# Tracing a minibinder's interface with bacterial single-stranded DNA-binding protein

The target is bacterial single-stranded DNA-binding protein.

Target sequence: MNKAILMGRLTKEPELRYTSTNNTPVCSFTLAVNRAFSKQGEEKQADFIPVVAWSKLAEFCGKYFQKGRQVAIVGRIQTRTWDDNEGKRHYVTEVIAEEAHFADSKKSDETSAKPTFGGGSSGEDGFYPIGDDDELPF

Starting minibinder, 65 residues: SNSEEDDAEFDRKAEASAKYLGERFDLWEQIQAAEEDGSPEAQAEIQALYARLVELQEEFQAIIS

Predicted complex (target, then binder):
Amino acid sequence: MNKAILMGRLTKEPELRYTSTNNTPVCSFTLAVNRAFSKQGEEKQADFIPVVAWSKLAEFCGKYFQKGRQVAIVGRIQTRTWDDNEGKRHYVTEVIAEEAHFADSKKSDETSAKPTFGGGSSGEDGFYPIGDDDELPF
Amino acid sequence: SNSEEDDAEFDRKAEASAKYLGERFDLWEQIQAAEEDGSPEAQAEIQALYARLVELQEEFQAIIS
């Protein structure tokens, strides 16, 4: 089982882009996730966690997520590797989103402006999990 | 520390993160295009693109650490 569960706020507007090969939507954003514990005397710290969403979830995130919004992400950790000319192995570890949820409780309950999956088809907390999409361009 | 300094550091890290994500996507697009090209020149370019990606990742991690 490979699951990552994050709750944090977007540090900037998400970047929705499309791959040149298959025109697949890709949405990239970073969550600032507060650390559960801080040592006495240290600055309050947040972890800056890059997240990537694909396909329909990417379009949802690009449309509805915005800077400063608190969200919850359920996803998987993906590791990519390559060897350089010196034979040294390098690693990139990414969080690939599978579900995305609004996690702020403030004004989202007061208005119909909480984005429903109005563009989606299923209902309720409104995100289709993007299934295993074998069209990842990375 | 105070909240103004914390906000400035947060903004610096947020900006670095946005730049990292955009540049990383651009590098991955170039790598994919070079892999599809398949020429000897494209293969040499792939090595340079990976080297740049490593540098980019290290620069980003240094900023947010």

All structures and binding outcomes here are computational estimates, and none has been measured.

## Helix 1 and the flanks of the site

The first step is F25R, in the binder's helix 1, where F25 rests against target R17 and V26. At first pass, it is predicted to hurt binding badly. The model finds no reliable placement for the binder, perhaps because a positive charge beside target R17 replaces a useful nonpolar surface. The starting design remains the parent, on which each step builds until a variant improves on it.

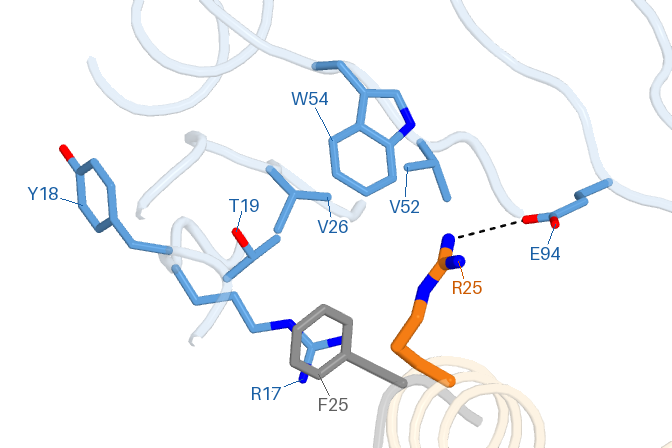
F25R near target R17 and V26, with the old side chain gray, the new one orange and target residues blue. The close-ups each come from a single predicted structure, whose polar contacts are dashed; the text counts only contacts that most of the models share.

Next comes E29Q+Q32L. Binder E29 hydrogen-bonds to target S20, including its backbone, while Q32 grazes target T21. With this pair, predicted affinity stays about where it was. Q29 keeps the hydrogen bonds and L32 stays peripheral, suggesting that position 29 can do without a charge. The parent is unchanged.

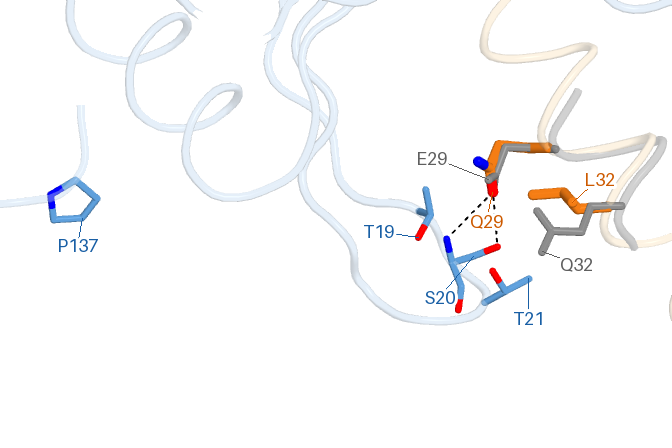
E29Q+Q32L beside target T19, S20 and T21.

S1E+K13Y changes binder S1, a loop residue with no lasting target contact, and K13, which lies against target F48. Its modelled effect is to weaken binding greatly. No dependable complex emerges. A rigid ring may fit poorly where flexible lysine sat, but the two substitutions cannot be separated.

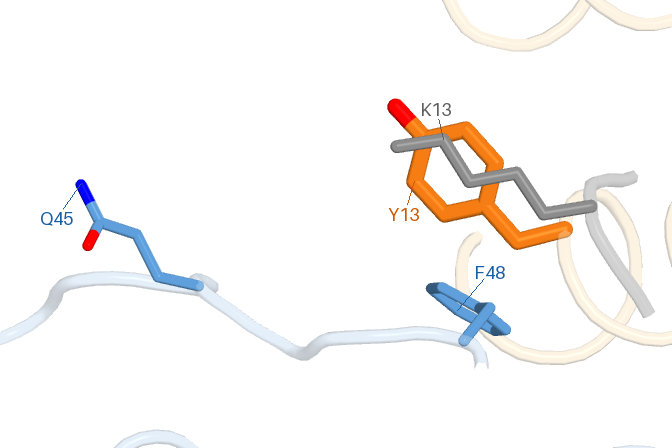
K13Y near target Q45 and F48.

In R24A+Q47G, binder R24 starts out brushing target V52 and E94, and Q47, in helix 2, touches target N85. Applied to the parent, the pair strongly disfavors predicted binding. The binder's position becomes uncertain. Those modest contacts hardly explain so large a loss, though glycine may destabilize the helix.

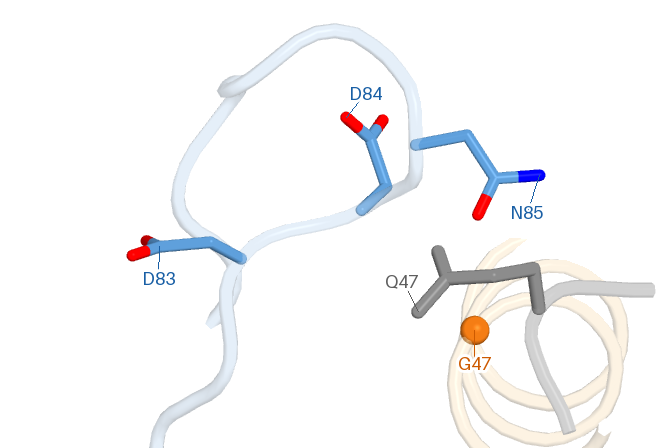
Q47G beside target D83, D84 and N85.

## Helix 1 at target K12 and the S20 loop

E15Q+E29S alters two polar links: the salt bridge from binder E15 to target K12, and E29's hydrogen bonds to target S20. Computationally, this variant binds less well than the parent. Both new residues only skim their partners, so either lost link could be responsible.

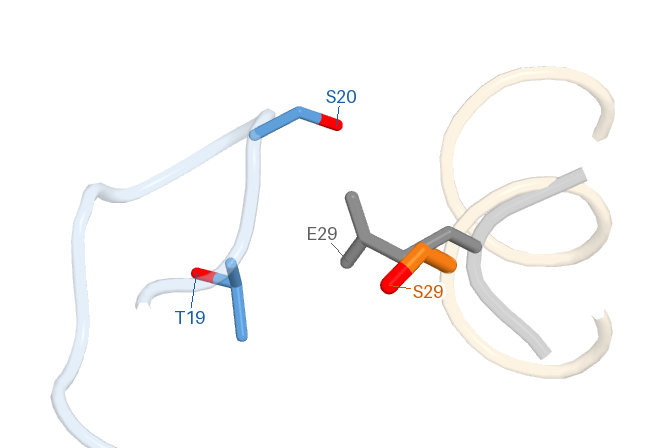
E29S next to target T19 and S20.

E29P changes the binder's partner for target S20 alone. It appears to hurt predicted binding severely. The model cannot settle on a bound arrangement. Proline's side chain offers no hydrogen bonds, and its ring probably distorts helix 1.

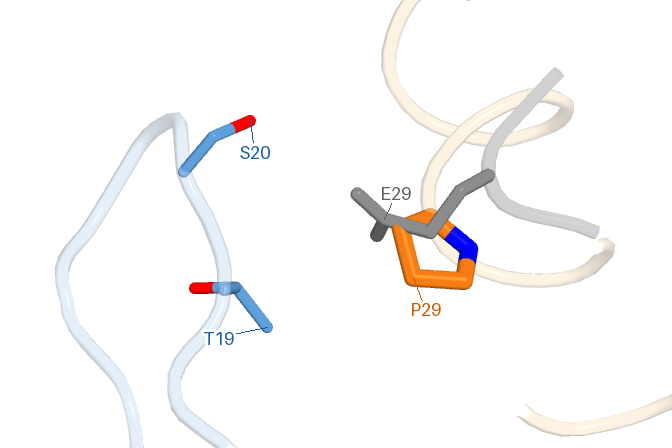
E29P next to target T19 and S20.

E29D shortens the same S20-binding side chain by one carbon. With it, predicted affinity rises. D29 keeps the hydrogen bonds and also nestles against target S20, while binder W28 gains contact with target W54. A shorter, less flexible carboxylate plausibly holds the loop more snugly. This variant becomes the parent.

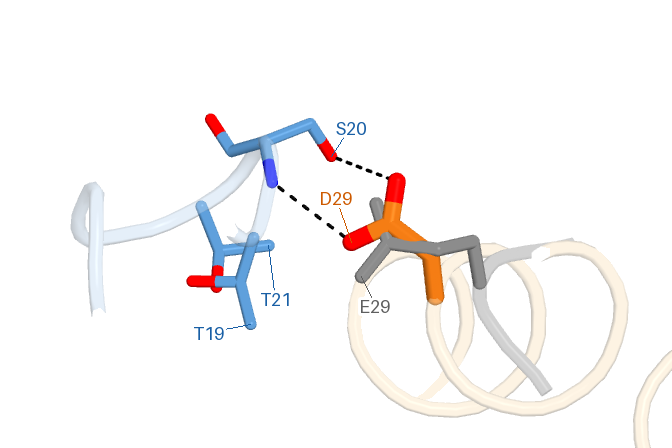
E29D with target T19, S20 and T21.

## Helix 1 across the target's strands

F10S replaces a binder ring that sits against target A32 and F48. What it does to computed binding is weaken it sharply. S10 makes no persistent contact, probably because serine is too small and polar to cover this hydrophobic patch.

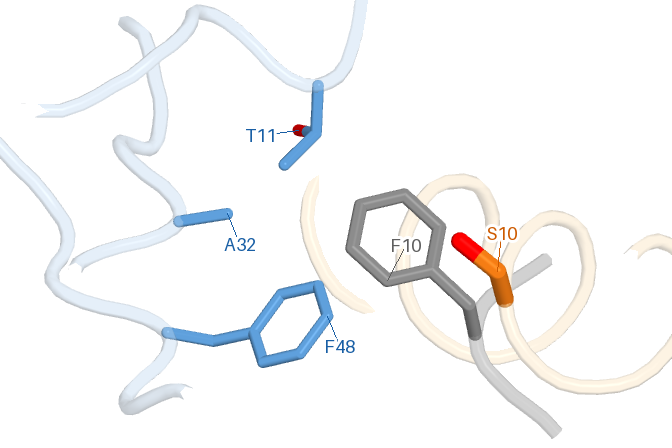
F10S facing target T11, A32 and F48.

One helical turn along, K13R swaps the binder lysine lying on target F48. Applied to the parent, it is about neutral for predicted binding. R13 preserves that contact, as another long, flexible cation might. Binder D29 picks up target T19 and binder I64 loses target F48. The parent keeps K13.

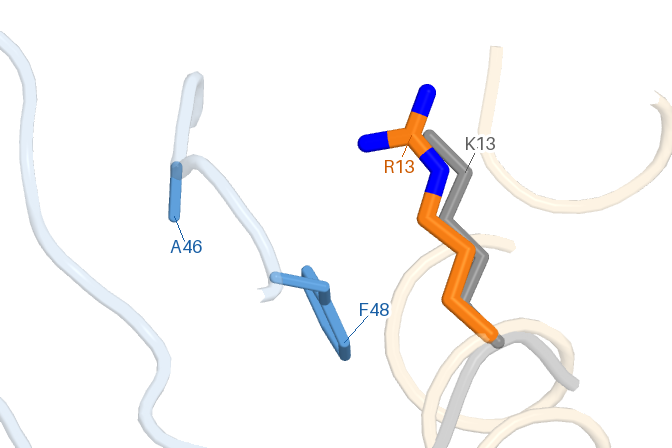
R13 replacing K13 near target A46 and F48.

L21Y changes the binder leucine seated against target S28 and F29. In the computation, this variant binds far less favorably than the parent. It has no trustworthy bound position, which suggests that tyrosine is too bulky for the space.

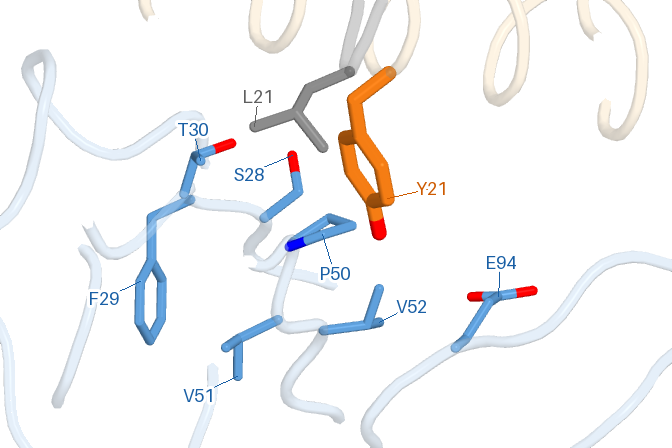
L21Y among target S28, F29, T30 and P50.

## Helix 2 at target W82 and Y91

Y50F removes the hydroxyl from a binder ring that leans on target W82. It is predicted to help binding. F50 touches both target R80 and W82, and a less polar ring may settle better there. Binder W28 trades target W54 for contact with V92 and a hydrogen bond to E94, and D29 gains target T19. Y50F joins E29D in the parent.

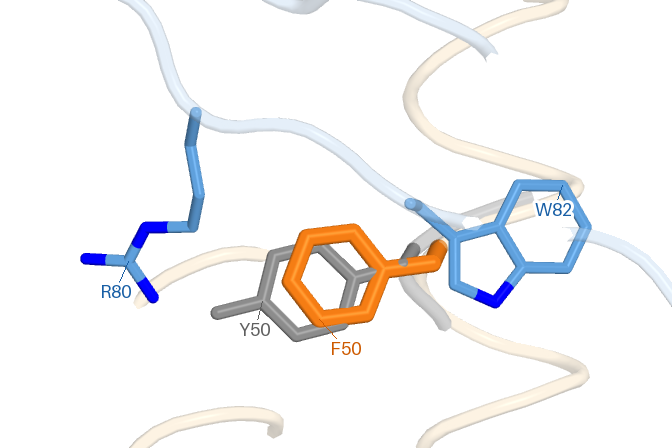
Y50F against target R80 and W82.

Q57L replaces a binder amide that hydrogen-bonds to the backbone of target Y91 and T93. With leucine here, predicted affinity falls. L57 only grazes target Y91 and V92, and binder W28 loses its links to target V92 and E94. Gains elsewhere, including a salt bridge from binder R24 to target E94, do not compensate. The likely cause is that leucine cannot satisfy the strand's backbone groups.

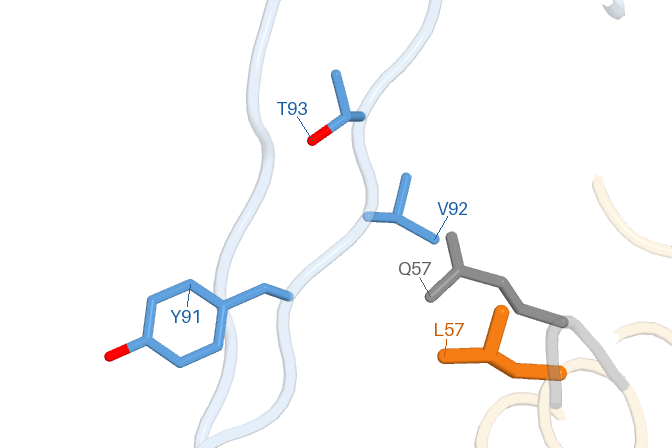
Q57L alongside target Y91, V92 and T93.

## Both helices over the target's sheet

L21Q returns to the binder leucine on target S28 and F29. Its modelled effect is to leave binding much as it is. Q21 touches target S28 and P50 and hydrogen-bonds to the backbone of F29 and V51, but binder W28 loses target V92 and E94, and binder E35 its salt bridge to target R80. Gains and losses may cancel, and the parent keeps L21. Size seems to matter more than polarity here.

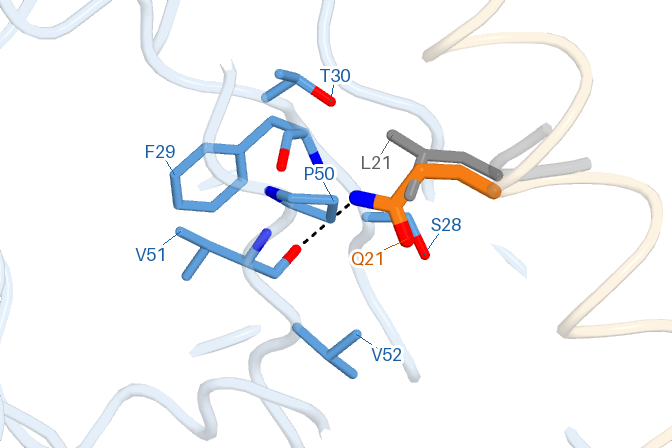
L21Q near target S28, F29, P50 and V51.

A14M+Q57E changes binder A14, which sits against target T11 and K12, and Q57, the partner of the target's Y91 and T93 backbone. Applied to the parent, it heavily disfavors predicted binding. No convincing complex forms. Methionine may crowd the site, or glutamate may fail because its carboxylate cannot donate hydrogen bonds.

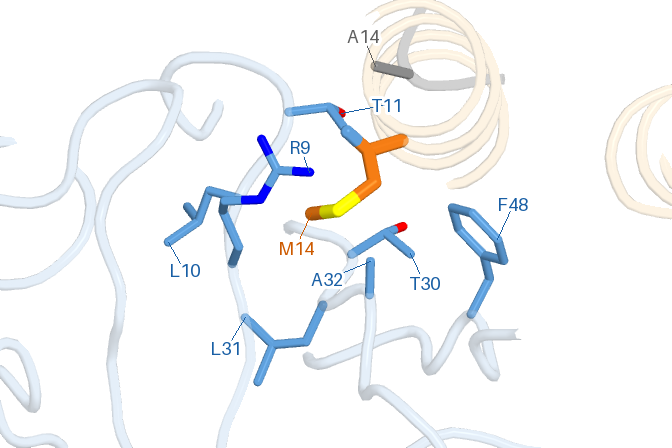
A14M near target R9, T11, T30 and A32.

A51R enlarges a binder residue touching target W82. Computationally, the variant binds comparably to the parent. R51 keeps that contact, suggesting room for a long side chain, although binder A14, W28 and E35 each lose an interaction. It is not carried forward.

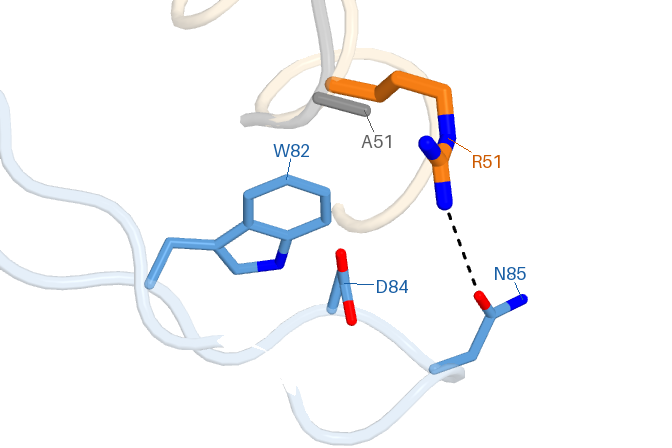
A51R beside target W82, D84 and N85.

D6E+F60K alters binder D6, which has no consistent target contact, and F60, which covers target P50. The pair is predicted to hurt binding considerably. E6 stays uninvolved and K60 scarcely reaches P50, though binder R24 gains a salt bridge to target E94. Losing the ring is the likelier cause, but this step does not isolate it.

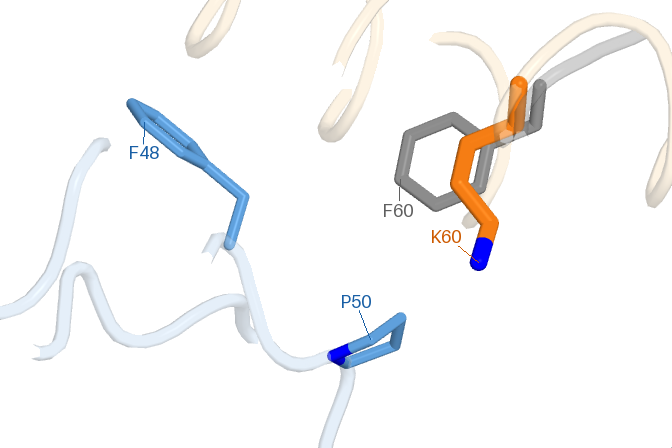
F60K near target F48 and P50.

Q57V+I64E changes the binder's backbone-binding glutamine along with I64, which rests on target F48. With both, predicted affinity falls steeply. V57 and E64 make only glancing contact with target V92 and F48, respectively, and helix 1 contacts rearrange. Lost hydrogen bonds and lost nonpolar cover could both contribute.

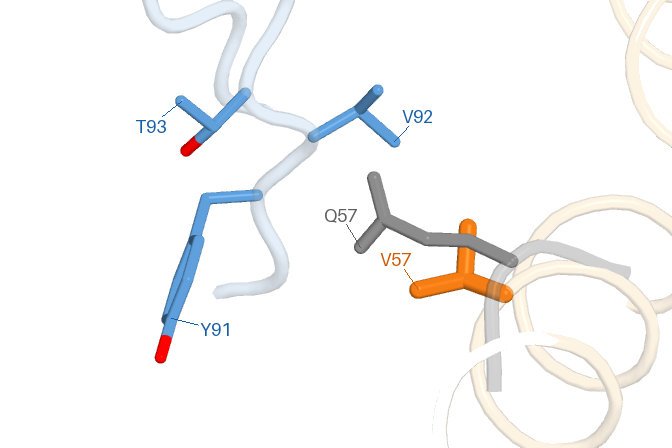
Q57V alongside target Y91, V92 and T93.

F25E+L53P replaces binder F25, against target R17 and V26, and L53, against target V92. The computed effect is to weaken binding drastically. The binder cannot be placed with any certainty. Proline may disrupt helix 2, while glutamate, like arginine earlier, removes the nonpolar ring at position 25.

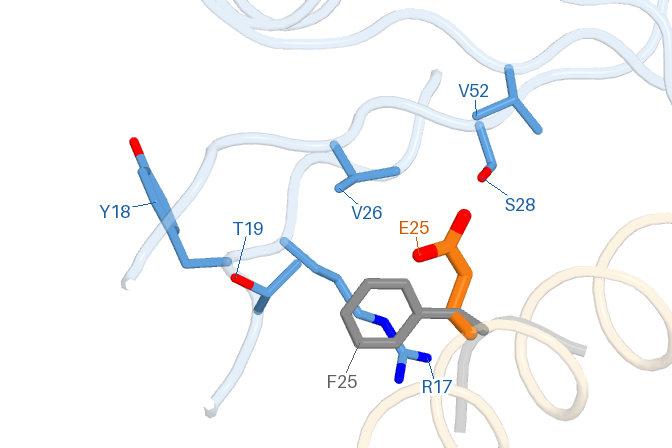
F25E laid onto the earlier design's pose, near target R17 and V26.

W28N+F60W changes two binder rings. W28 contacts target R80, V92 and E94, hydrogen-bonding to E94, and F60 covers target P50. Applied to the parent, the pair favors predicted binding. N28 hydrogen-bonds to both target R80 and E94, W60 stays on P50, and binder R24 forms a salt bridge with E94. Some links go, including binder S17's hydrogen bond to target T30. A small amide may suit the charged pair, and a broader ring the proline, but neither substitution can claim the gain alone. Both are kept.

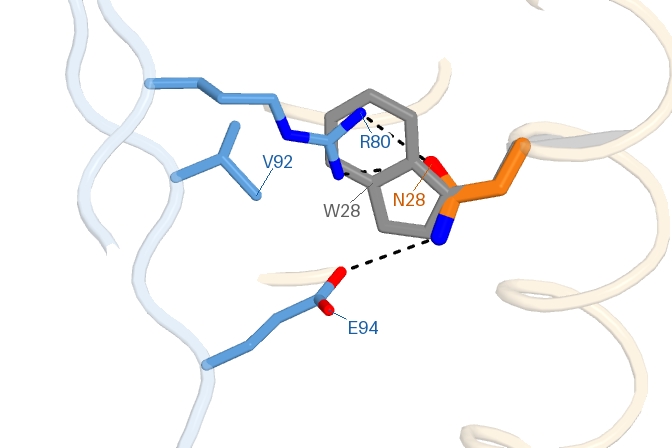
W28N among target R80, V92 and E94.

## The interface as a whole

The best design carries W28N+E29D+Y50F+F60W and is predicted to bind far better than the start, with a confidently modelled interface.

Final sequence: SNSEEDDAEFDRKAEASAKYLGERFDLNDQIQAAEEDGSPEAQAEIQALFARLVELQEEWQAIIS

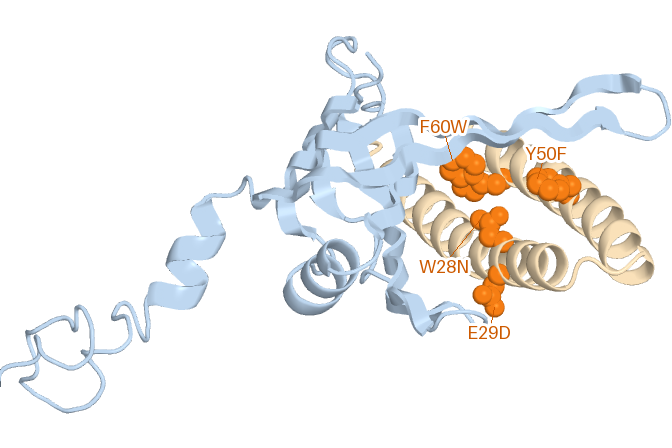
The final complex, with the target pale blue, the binder pale orange and side chains that differ from the start as orange spheres.

The predictions favor aromatic binder residues at position 10 on target A32 and F48, at 25 on target R17 and V26, and at 50 on target W82, where phenylalanine outdoes tyrosine. A ring at 60 over target P50 also looks preferable, on evidence from paired substitutions. Position 21 takes a medium-sized side chain, leucine or glutamine.

The favored polar contacts are binder D29 at target S20 and binder Q57 along the backbone of target Y91 and T93. Binder N28, between target R80 and E94, is supported only in combination with W60. Binder position 13 accepts lysine or arginine, and 51 alanine or arginine.

The predictions argue against charged residues at binder position 25, serine at 10, tyrosine at 21, leucine at 57, and proline within the helices.